How does a binder grip a surface where greasy side chains sit right beside charges of both signs? That is the problem posed by this site on an HTH LytTR-type domain-containing protein from Cohnella, where helices, strands and loops meet.

The target sequence: MNVALQEKNVYEDFEPRQDTLFFKVGAHGLISFHGRNYNIKKRLSADERNNLITDSATFFRVSSDCYVNVKNISVIGDHDIFFGDTSKRLSCSQRKQQMIRQMLDK

The starting nanobody: EVQLVESGGGLVQPGRSLTLSCAASGFTIRNVYMGWYRQAPGKQRELVAAIFYKFTRYADSVKGRFTISRDNAKNSIYLQMNSLRPEDTALYYCARAQYEGYRIARVWGQGTQVTVSS

The predicted pose of the binder on its target:
């Protein structure tokens, strides 16, 4: 009972395409999701992980292990990406910032 | 010089509507994160709605009742407030996000008062 409810609540309370600012891919399928008010680690199957990282309309790969949700970006600075009314930010090269700007303008 | 000028506030009865306007000068708003914030007496300033490119975000308390929009030709953002409630009473501020090197700051307007009472 508790195991099933815990897995359901974590899975059902979380929608990465809406809620995630960025996520980081760790070892053995462990994904760290960073939201406005939360950081959640979940272990995903290879199919679930591939479903996320191939969603190129939503997620842009900013480094070897980090994907940003372009829909939640608020400011693209000289070296960083910022997320609205949060203190969170990511380092991002100027070339990748330009690619993100092209995605936002589409 | 960067300026944000809010207008459209007033005294209204519960259930009525108001439209707030924010005219921006000194920059082009098209690709700038802009938002409406509000502050009731004794409370912290809170986000009401934000707009960046084609994406909008709303506080849970106003979803379905308030709509943020942008008119690039008038260099202005708007907040359409429907079904107003007494708890919406606050000083409403327009703000833009501004890059300042390693961080983000907000540039604020002076605010426009919205009072909802019978």

Residues are numbered sequentially along each chain, with no antibody scheme. At the start, the binder's CDR2 loop lies against target K71, L104 and D105, CDR3 covers target strand residues V75 and F82, and the framework meets target D85. Each mutant is made from the running best and compared with it. All structures and binding effects here are computed predictions, and none has been measured.

## Two tyrosines

What happens with Y to M at position 53 and Y to F at position 99? Predicted affinity falls steeply, and no reliable pose emerges. Binder Y53 normally rests on target L104 and D105, while binder Y99 hydrogen-bonds to the backbone of target D78. Losing either the first ring or the second hydroxyl could be responsible.

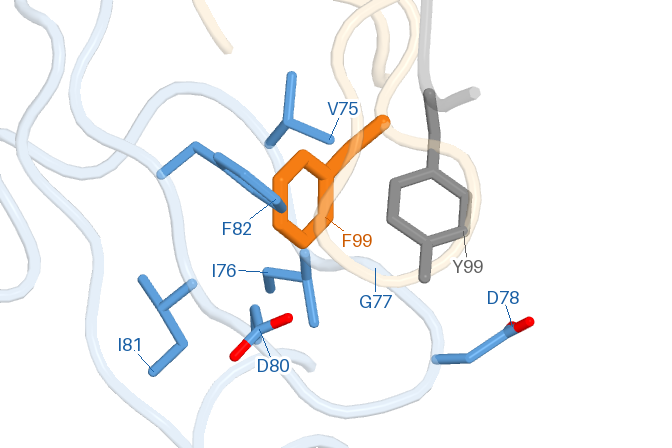
Y to F at position 99, laid onto the earlier pose near target V75, D78 and F82, with the old side chain gray, the new one orange and target residues blue. Each close-up shows one of several predicted models, with close polar atoms joined by dashes; the description keeps to bonds found in a majority of the models.

## Basic side chains

How about R to S at position 30 and K to R at position 54? Predicted binding is essentially unchanged, so the start remains the running best. Neither residue at position 30 makes a lasting contact. Binder R54 keeps lysine's hydrogen bond to the backbone of target K106 and adds one to that of L104, with no evident benefit.

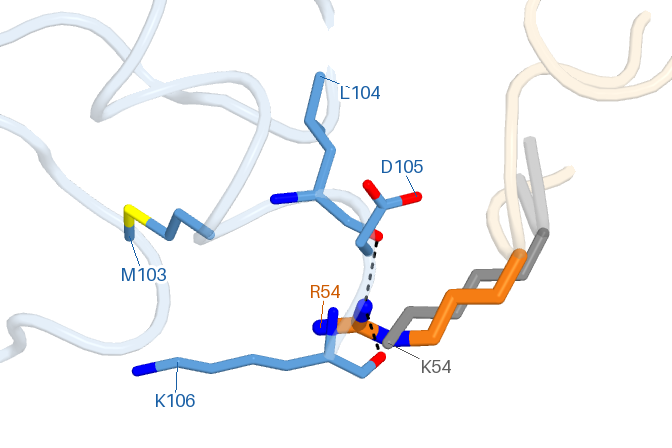
K to R at position 54, beside target L104 and K106.

## Polar replacements

And Y to Q at position 33 with Y to D at position 102? Predicted affinity stays about level, and neither is kept. Binder Q33 gives up tyrosine's packing against target G84 but hydrogen-bonds to S74. Position 102 holds target R89 through its backbone, which aspartate can do too.

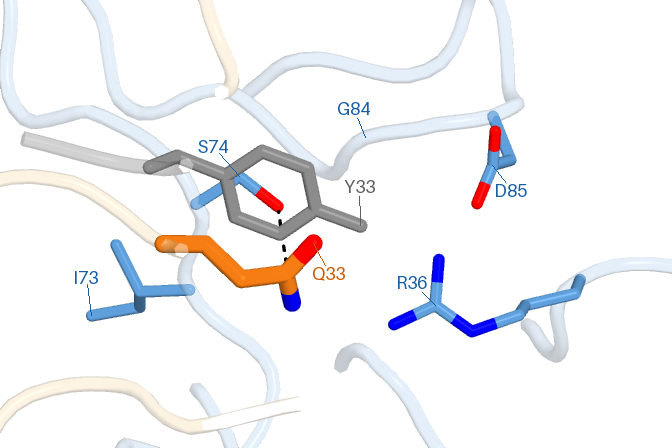
Y to Q at position 33, near target S74 and G84.

## Arginine and glycine

What follows from N to R at position 31 and Y to G at position 102? Predicted binding is improved, and this mutant becomes the running best. In CDR1, N31 has no stable partner, whereas the longer, positive R31 forms a salt bridge with target D105. Binder G102 preserves the backbone bond to target R89. The bridge is a plausible cause, though neither substitution is tested alone.

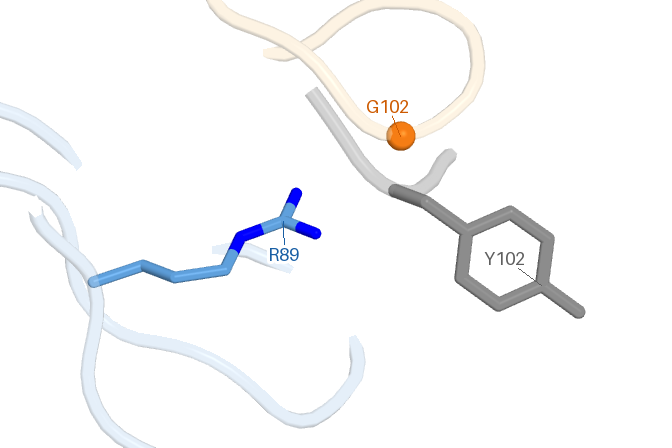
Y to G at position 102, next to target R89.

## Rings in CDR2

How does CDR2 take Y to H at position 53 and K to Y at position 54? The mutant is far less likely to bind, by the model, and has no dependable pose. Binder K54 only grazes target K106, so the likelier loss is tyrosine's packing on target L104 and D105, which a smaller, more polar histidine may not reproduce.

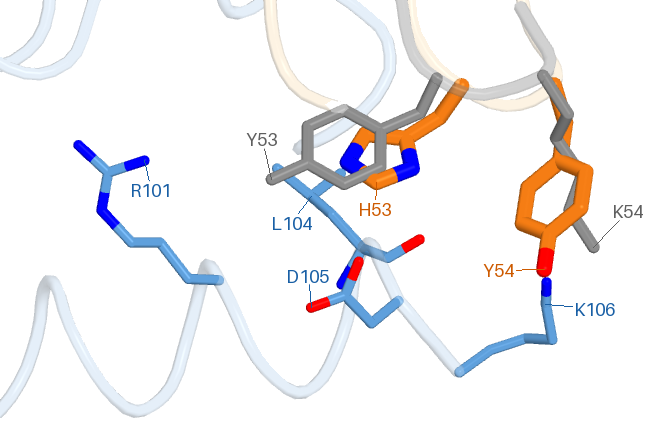
Y to H at position 53 and K to Y at position 54, overlaid on the earlier pose by target L104, D105 and K106.

## A pair of aspartates

What about K to D at position 54 and F to D at position 55? Predicted binding is greatly reduced, with no convincing placement. Binder F55 lies against target K71. Aspartate might seem a natural partner for lysine, but lysine also has a long hydrocarbon stem, which a ring probably covers better.

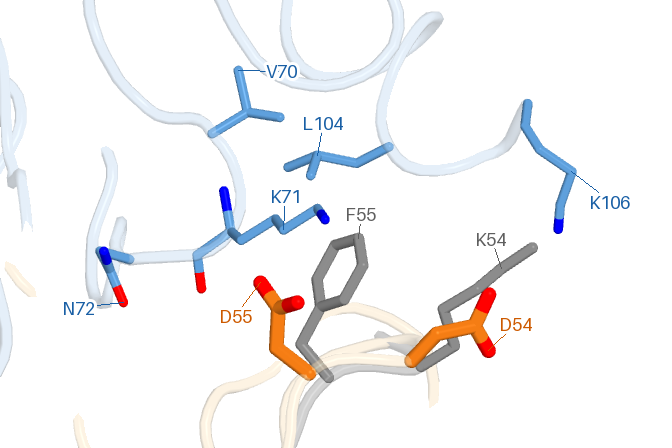
K to D at position 54 and F to D at position 55, on the earlier pose near target K71 and K106.

## Lysine and glutamate

Where do R to K at position 31 and F to E at position 55 lead? The mutant is predicted to bind much more weakly, and its pose is uncertain. Lysine retains the charge that binder R31 offers target D105, so suspicion falls on again replacing the ring beside target K71 with an acid.

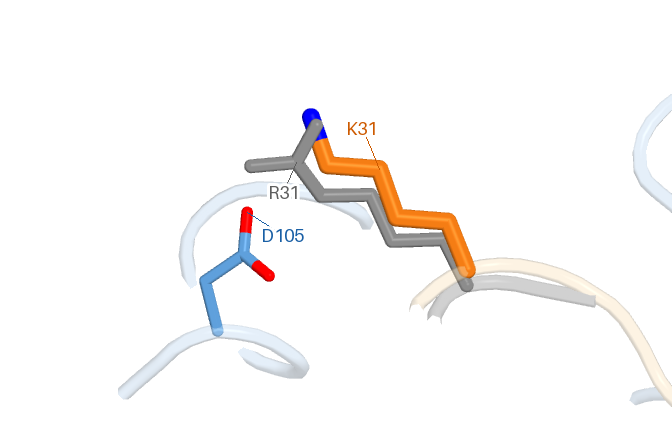
R to K at position 31, set on the earlier pose beside target D105.

## Two arginines

What do R to K at position 57 and R to F at position 106 do? Predicted affinity rises, and both carry forward. In CDR2, R57 sits against the like-charged target R36, while K57 instead hydrogen-bonds to target N72, possibly easing repulsion. In CDR3, F106 replaces a salt bridge to target D85 with packing, so that bridge appears dispensable.

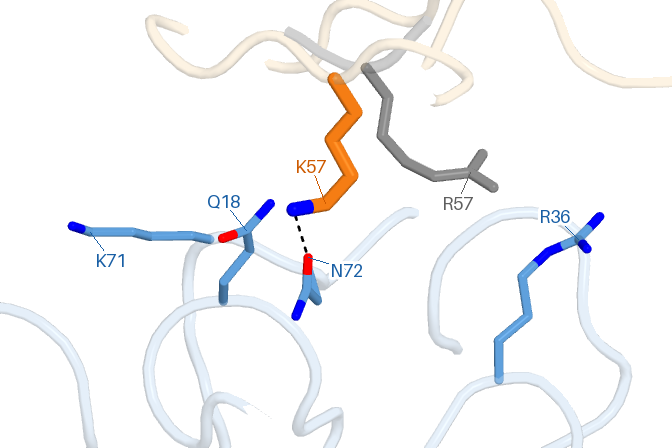
R to K at position 57, near target R36 and N72.

## Shorter CDR1 side chains

How do R to N at position 30 and Y to S at position 33 fare? Predicted binding drops sharply, leaving no trustworthy pose. In the running best, binder R30 now also pairs with target D105, and binder Y33 covers target S74 and G84. Asparagine lacks the charge and serine the bulk, and either may matter.

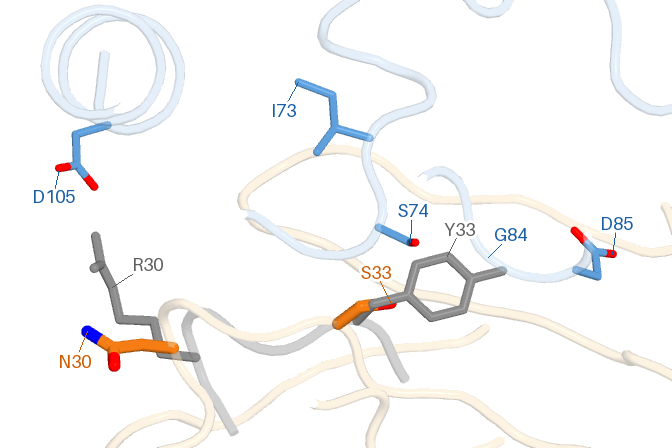
R to N at position 30 and Y to S at position 33, with target S74, G84 and D105.

## Shape in CDR3

What comes of I to L at position 104 and F to G at position 106? By the model, binding becomes much less likely, with no settled pose. Binder I104 fits against target V75 and F82, and binder F106 against target D85. Leucine branches differently, while glycine removes a side chain and may loosen the loop.

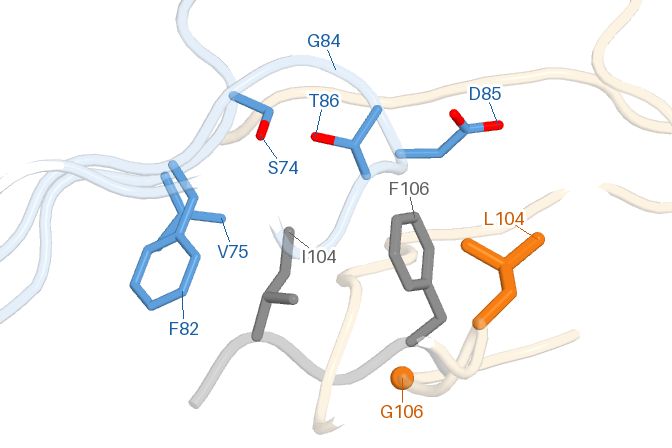
I to L at position 104 and F to G at position 106, overlaid on the earlier pose near target V75, F82 and D85.

## A pair of glutamates

What if CDR3 takes Y to E at position 99 and I to E at position 104? This mutant is predicted to bind more tightly and becomes the running best. Binder E104 keeps isoleucine's packing on target V75 and F82 while adding hydrogen bonds to S74 and the G84 backbone. A carbon stem with a polar tip seems to suit this mixed patch.

Binder E99 loses tyrosine's contact with target V75 but still touches G77 and F82 and bonds to the D78 backbone, despite the negative charges of D78 and D80. Elsewhere, binder K57 loses its bond to target N72 and sits near R36.

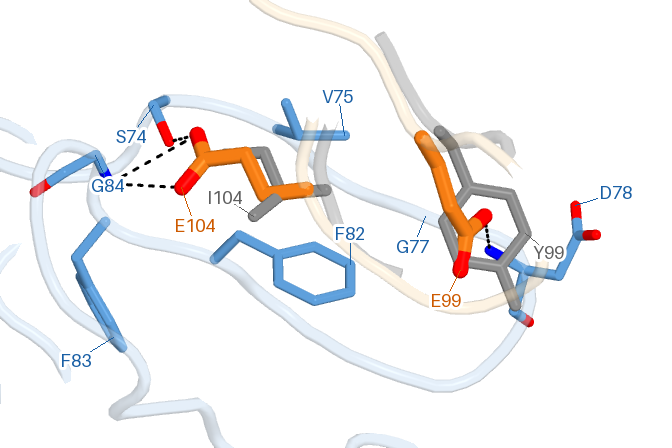
Y to E at position 99 and I to E at position 104, among target S74, V75, D78, F82 and G84.

## Neutral replacements

What is the effect of R to S at position 30 with R to N at position 103? Predicted affinity plunges, and the pose is unresolved. Binder R103 only brushes target F82, but binder R30 bridges to target D105. Serine is tolerated earlier, when position 30 has no partner, so its cost may depend on the surrounding design.

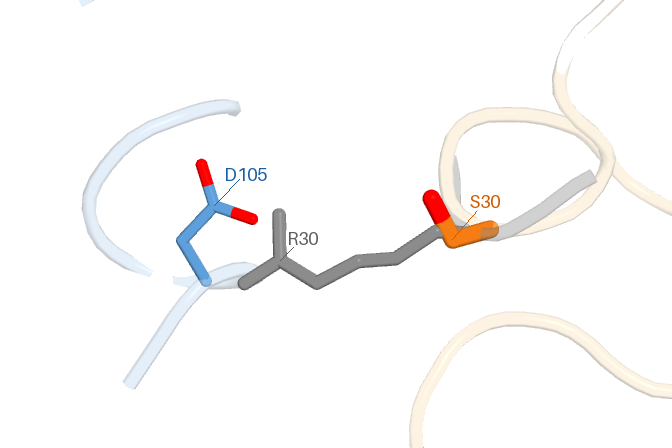
R to S at position 30, on the earlier pose next to target D105.

## Neighbors in CDR3

How about R to E at position 103 and E to Y at position 104? Predicted binding is reduced, even though binder E103 gains a salt bridge to target R89. Binder Y104 keeps the packing but lacks glutamate's hydrogen bonds to target S74 and G84, and framework Y37 lets go of target D85. These losses may outweigh the bridge.

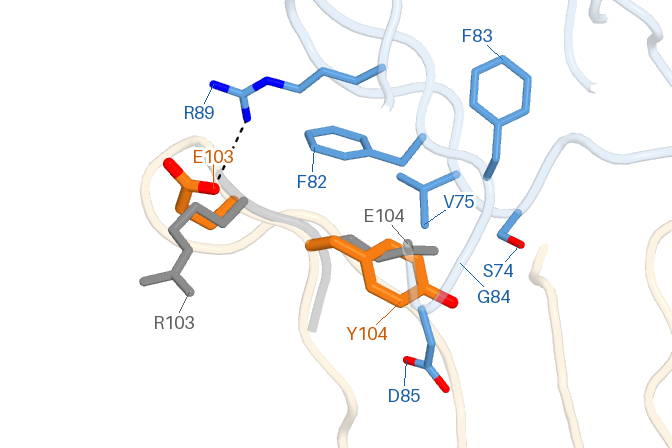
R to E at position 103 and E to Y at position 104, near target S74, F82, G84 and R89.

## Tyrosine and valine

And R to Y at position 31 with E to V at position 99? The model predicts much weaker binding. The salt bridge from position 31 to target D105 dwindles to a glancing touch. Binder V99 nestles against target V75 and F82 but loses the bond to the D78 backbone, suggesting that packing cannot replace these polar contacts.

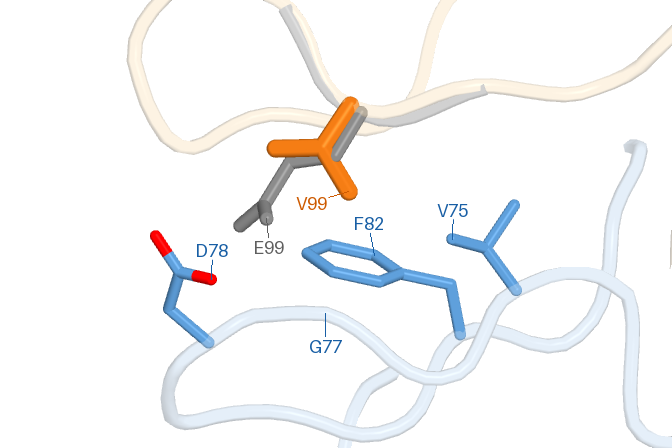
E to V at position 99, beside target V75, D78 and F82.

## Aromatic bulk

What if R to Y at position 31 comes with F to W at position 52? Predicted affinity falls. Binder Y31 leans on target D105 without pairing charges. In CDR2, the larger W52 keeps target I73 and L104 but trades S74 for I76, and framework Y37 loses its packing against target D85. Either substitution could carry the cost.

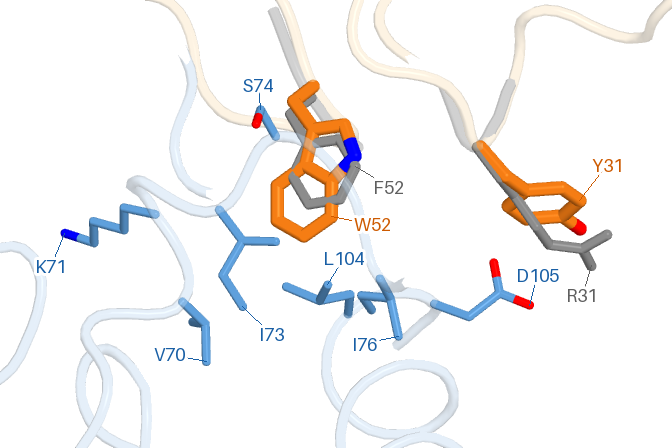
R to Y at position 31 and F to W at position 52, with target I73, I76, L104 and D105.

## Leucine and aspartate

How do Y to L at position 53 and E to D at position 104 compare? The mutant is far less likely to bind, by the model, which cannot place it reliably. Leucine offers target L104 and D105 no flat ring, and aspartate may be too short to reach target S74 and G84 as glutamate does.

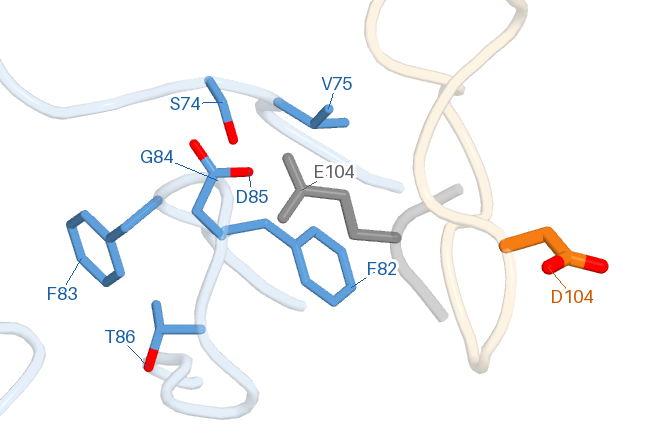
E to D at position 104, laid onto the earlier pose near target S74, F82 and G84.

## A hydroxyl and a charge

What about Y to F at position 53 and K to A at position 57? Predicted binding is severely reduced, with no clear pose. The contacts don't readily explain this: phenylalanine keeps a ring for target L104, and alanine removes a like charge near target R36.

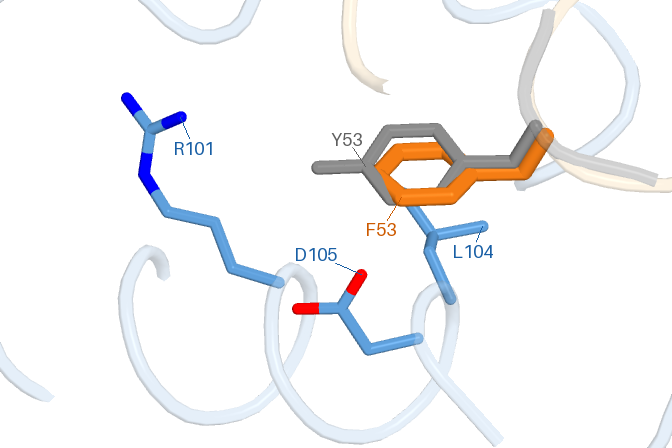
Y to F at position 53, on the earlier pose by target L104 and D105.

## Threonine and aspartate

What results from R to T at position 31 and G to D at position 102? Predicted affinity falls a long way, and the binder docks differently. Position 31 leaves target D105 for D19, while position 102 leaves target R89 for N37, Y38 and a salt bridge with K88. These new contacts belong to another pose, so they do not add to the original interface.

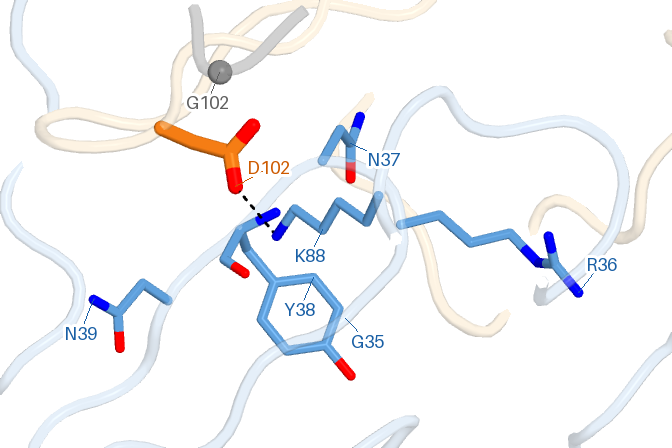
G to D at position 102, with the old binder laid onto the new pose near target N37, Y38 and K88.

## Isoleucine and tryptophan

What happens with F to I at position 52 and E to W at position 104? The mutant is predicted to bind far more weakly and lacks a credible pose. Isoleucine removes the ring lying on target I73, S74 and L104. Tryptophan may crowd target V75 and F82, and it cannot accept hydrogen bonds as glutamate does.

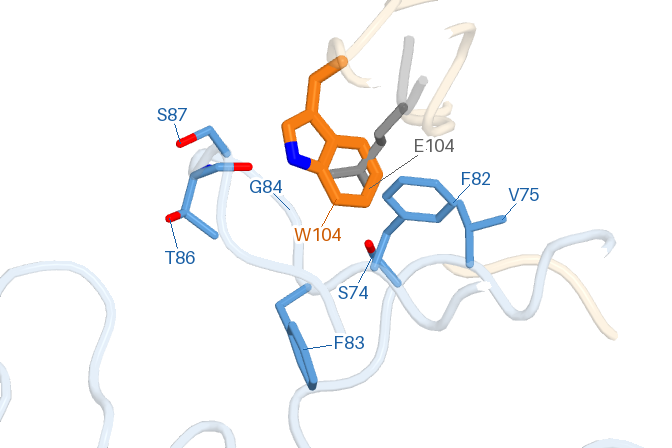
E to W at position 104, overlaid on the earlier pose near target S74, V75 and F82.

## What this target wants

The best design overall: EVQLVESGGGLVQPGRSLTLSCAASGFTIRRVYMGWYRQAPGKQRELVAAIFYKFTKYADSVKGRFTISRDNAKNSIYLQMNSLRPEDTALYYCARAQEEGGREAFVWGQGTQVTVSS

It carries R31, K57, E99, G102, E104 and F106 and is predicted to bind much more tightly than the start, with moderate confidence in the modelled interface.

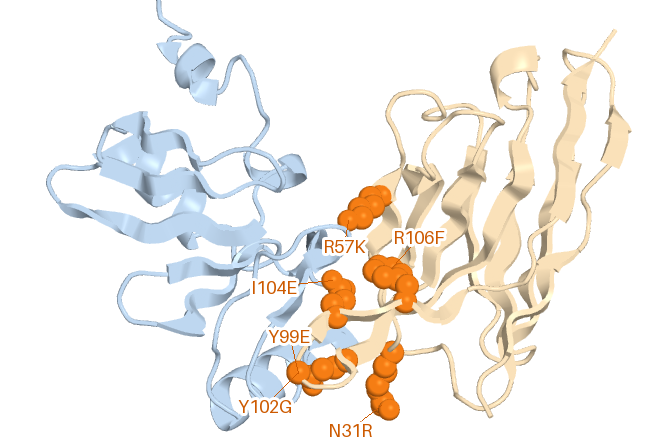
The final complex, with the target pale blue, the binder pale orange and side chains that differ from the start as orange spheres.

The substitutions all come in pairs, so single-position lessons are inferences. The predictions favor arginines at binder positions 30 and 31, facing target D105. They favor keeping the binder's aromatic F52, Y53 and F55 around target K71, I73 and L104, along with binder Y33 on target S74 and binder Y37 on target D85.

In CDR3, they favor glutamates at positions 99 and 104, which both pack against target F82 and hydrogen-bond nearby. Position 102 binds through its backbone, so glycine suffices, and lysine at 57 with phenylalanine at 106 is preferred to two arginines.

The predictions argue against acids at position 55, replacing binder F52 or Y53, removing the CDR1 arginines, and shortening or enlarging binder E104. On this surface, they favor side chains that cover the greasy patches while also meeting the polar groups beside them.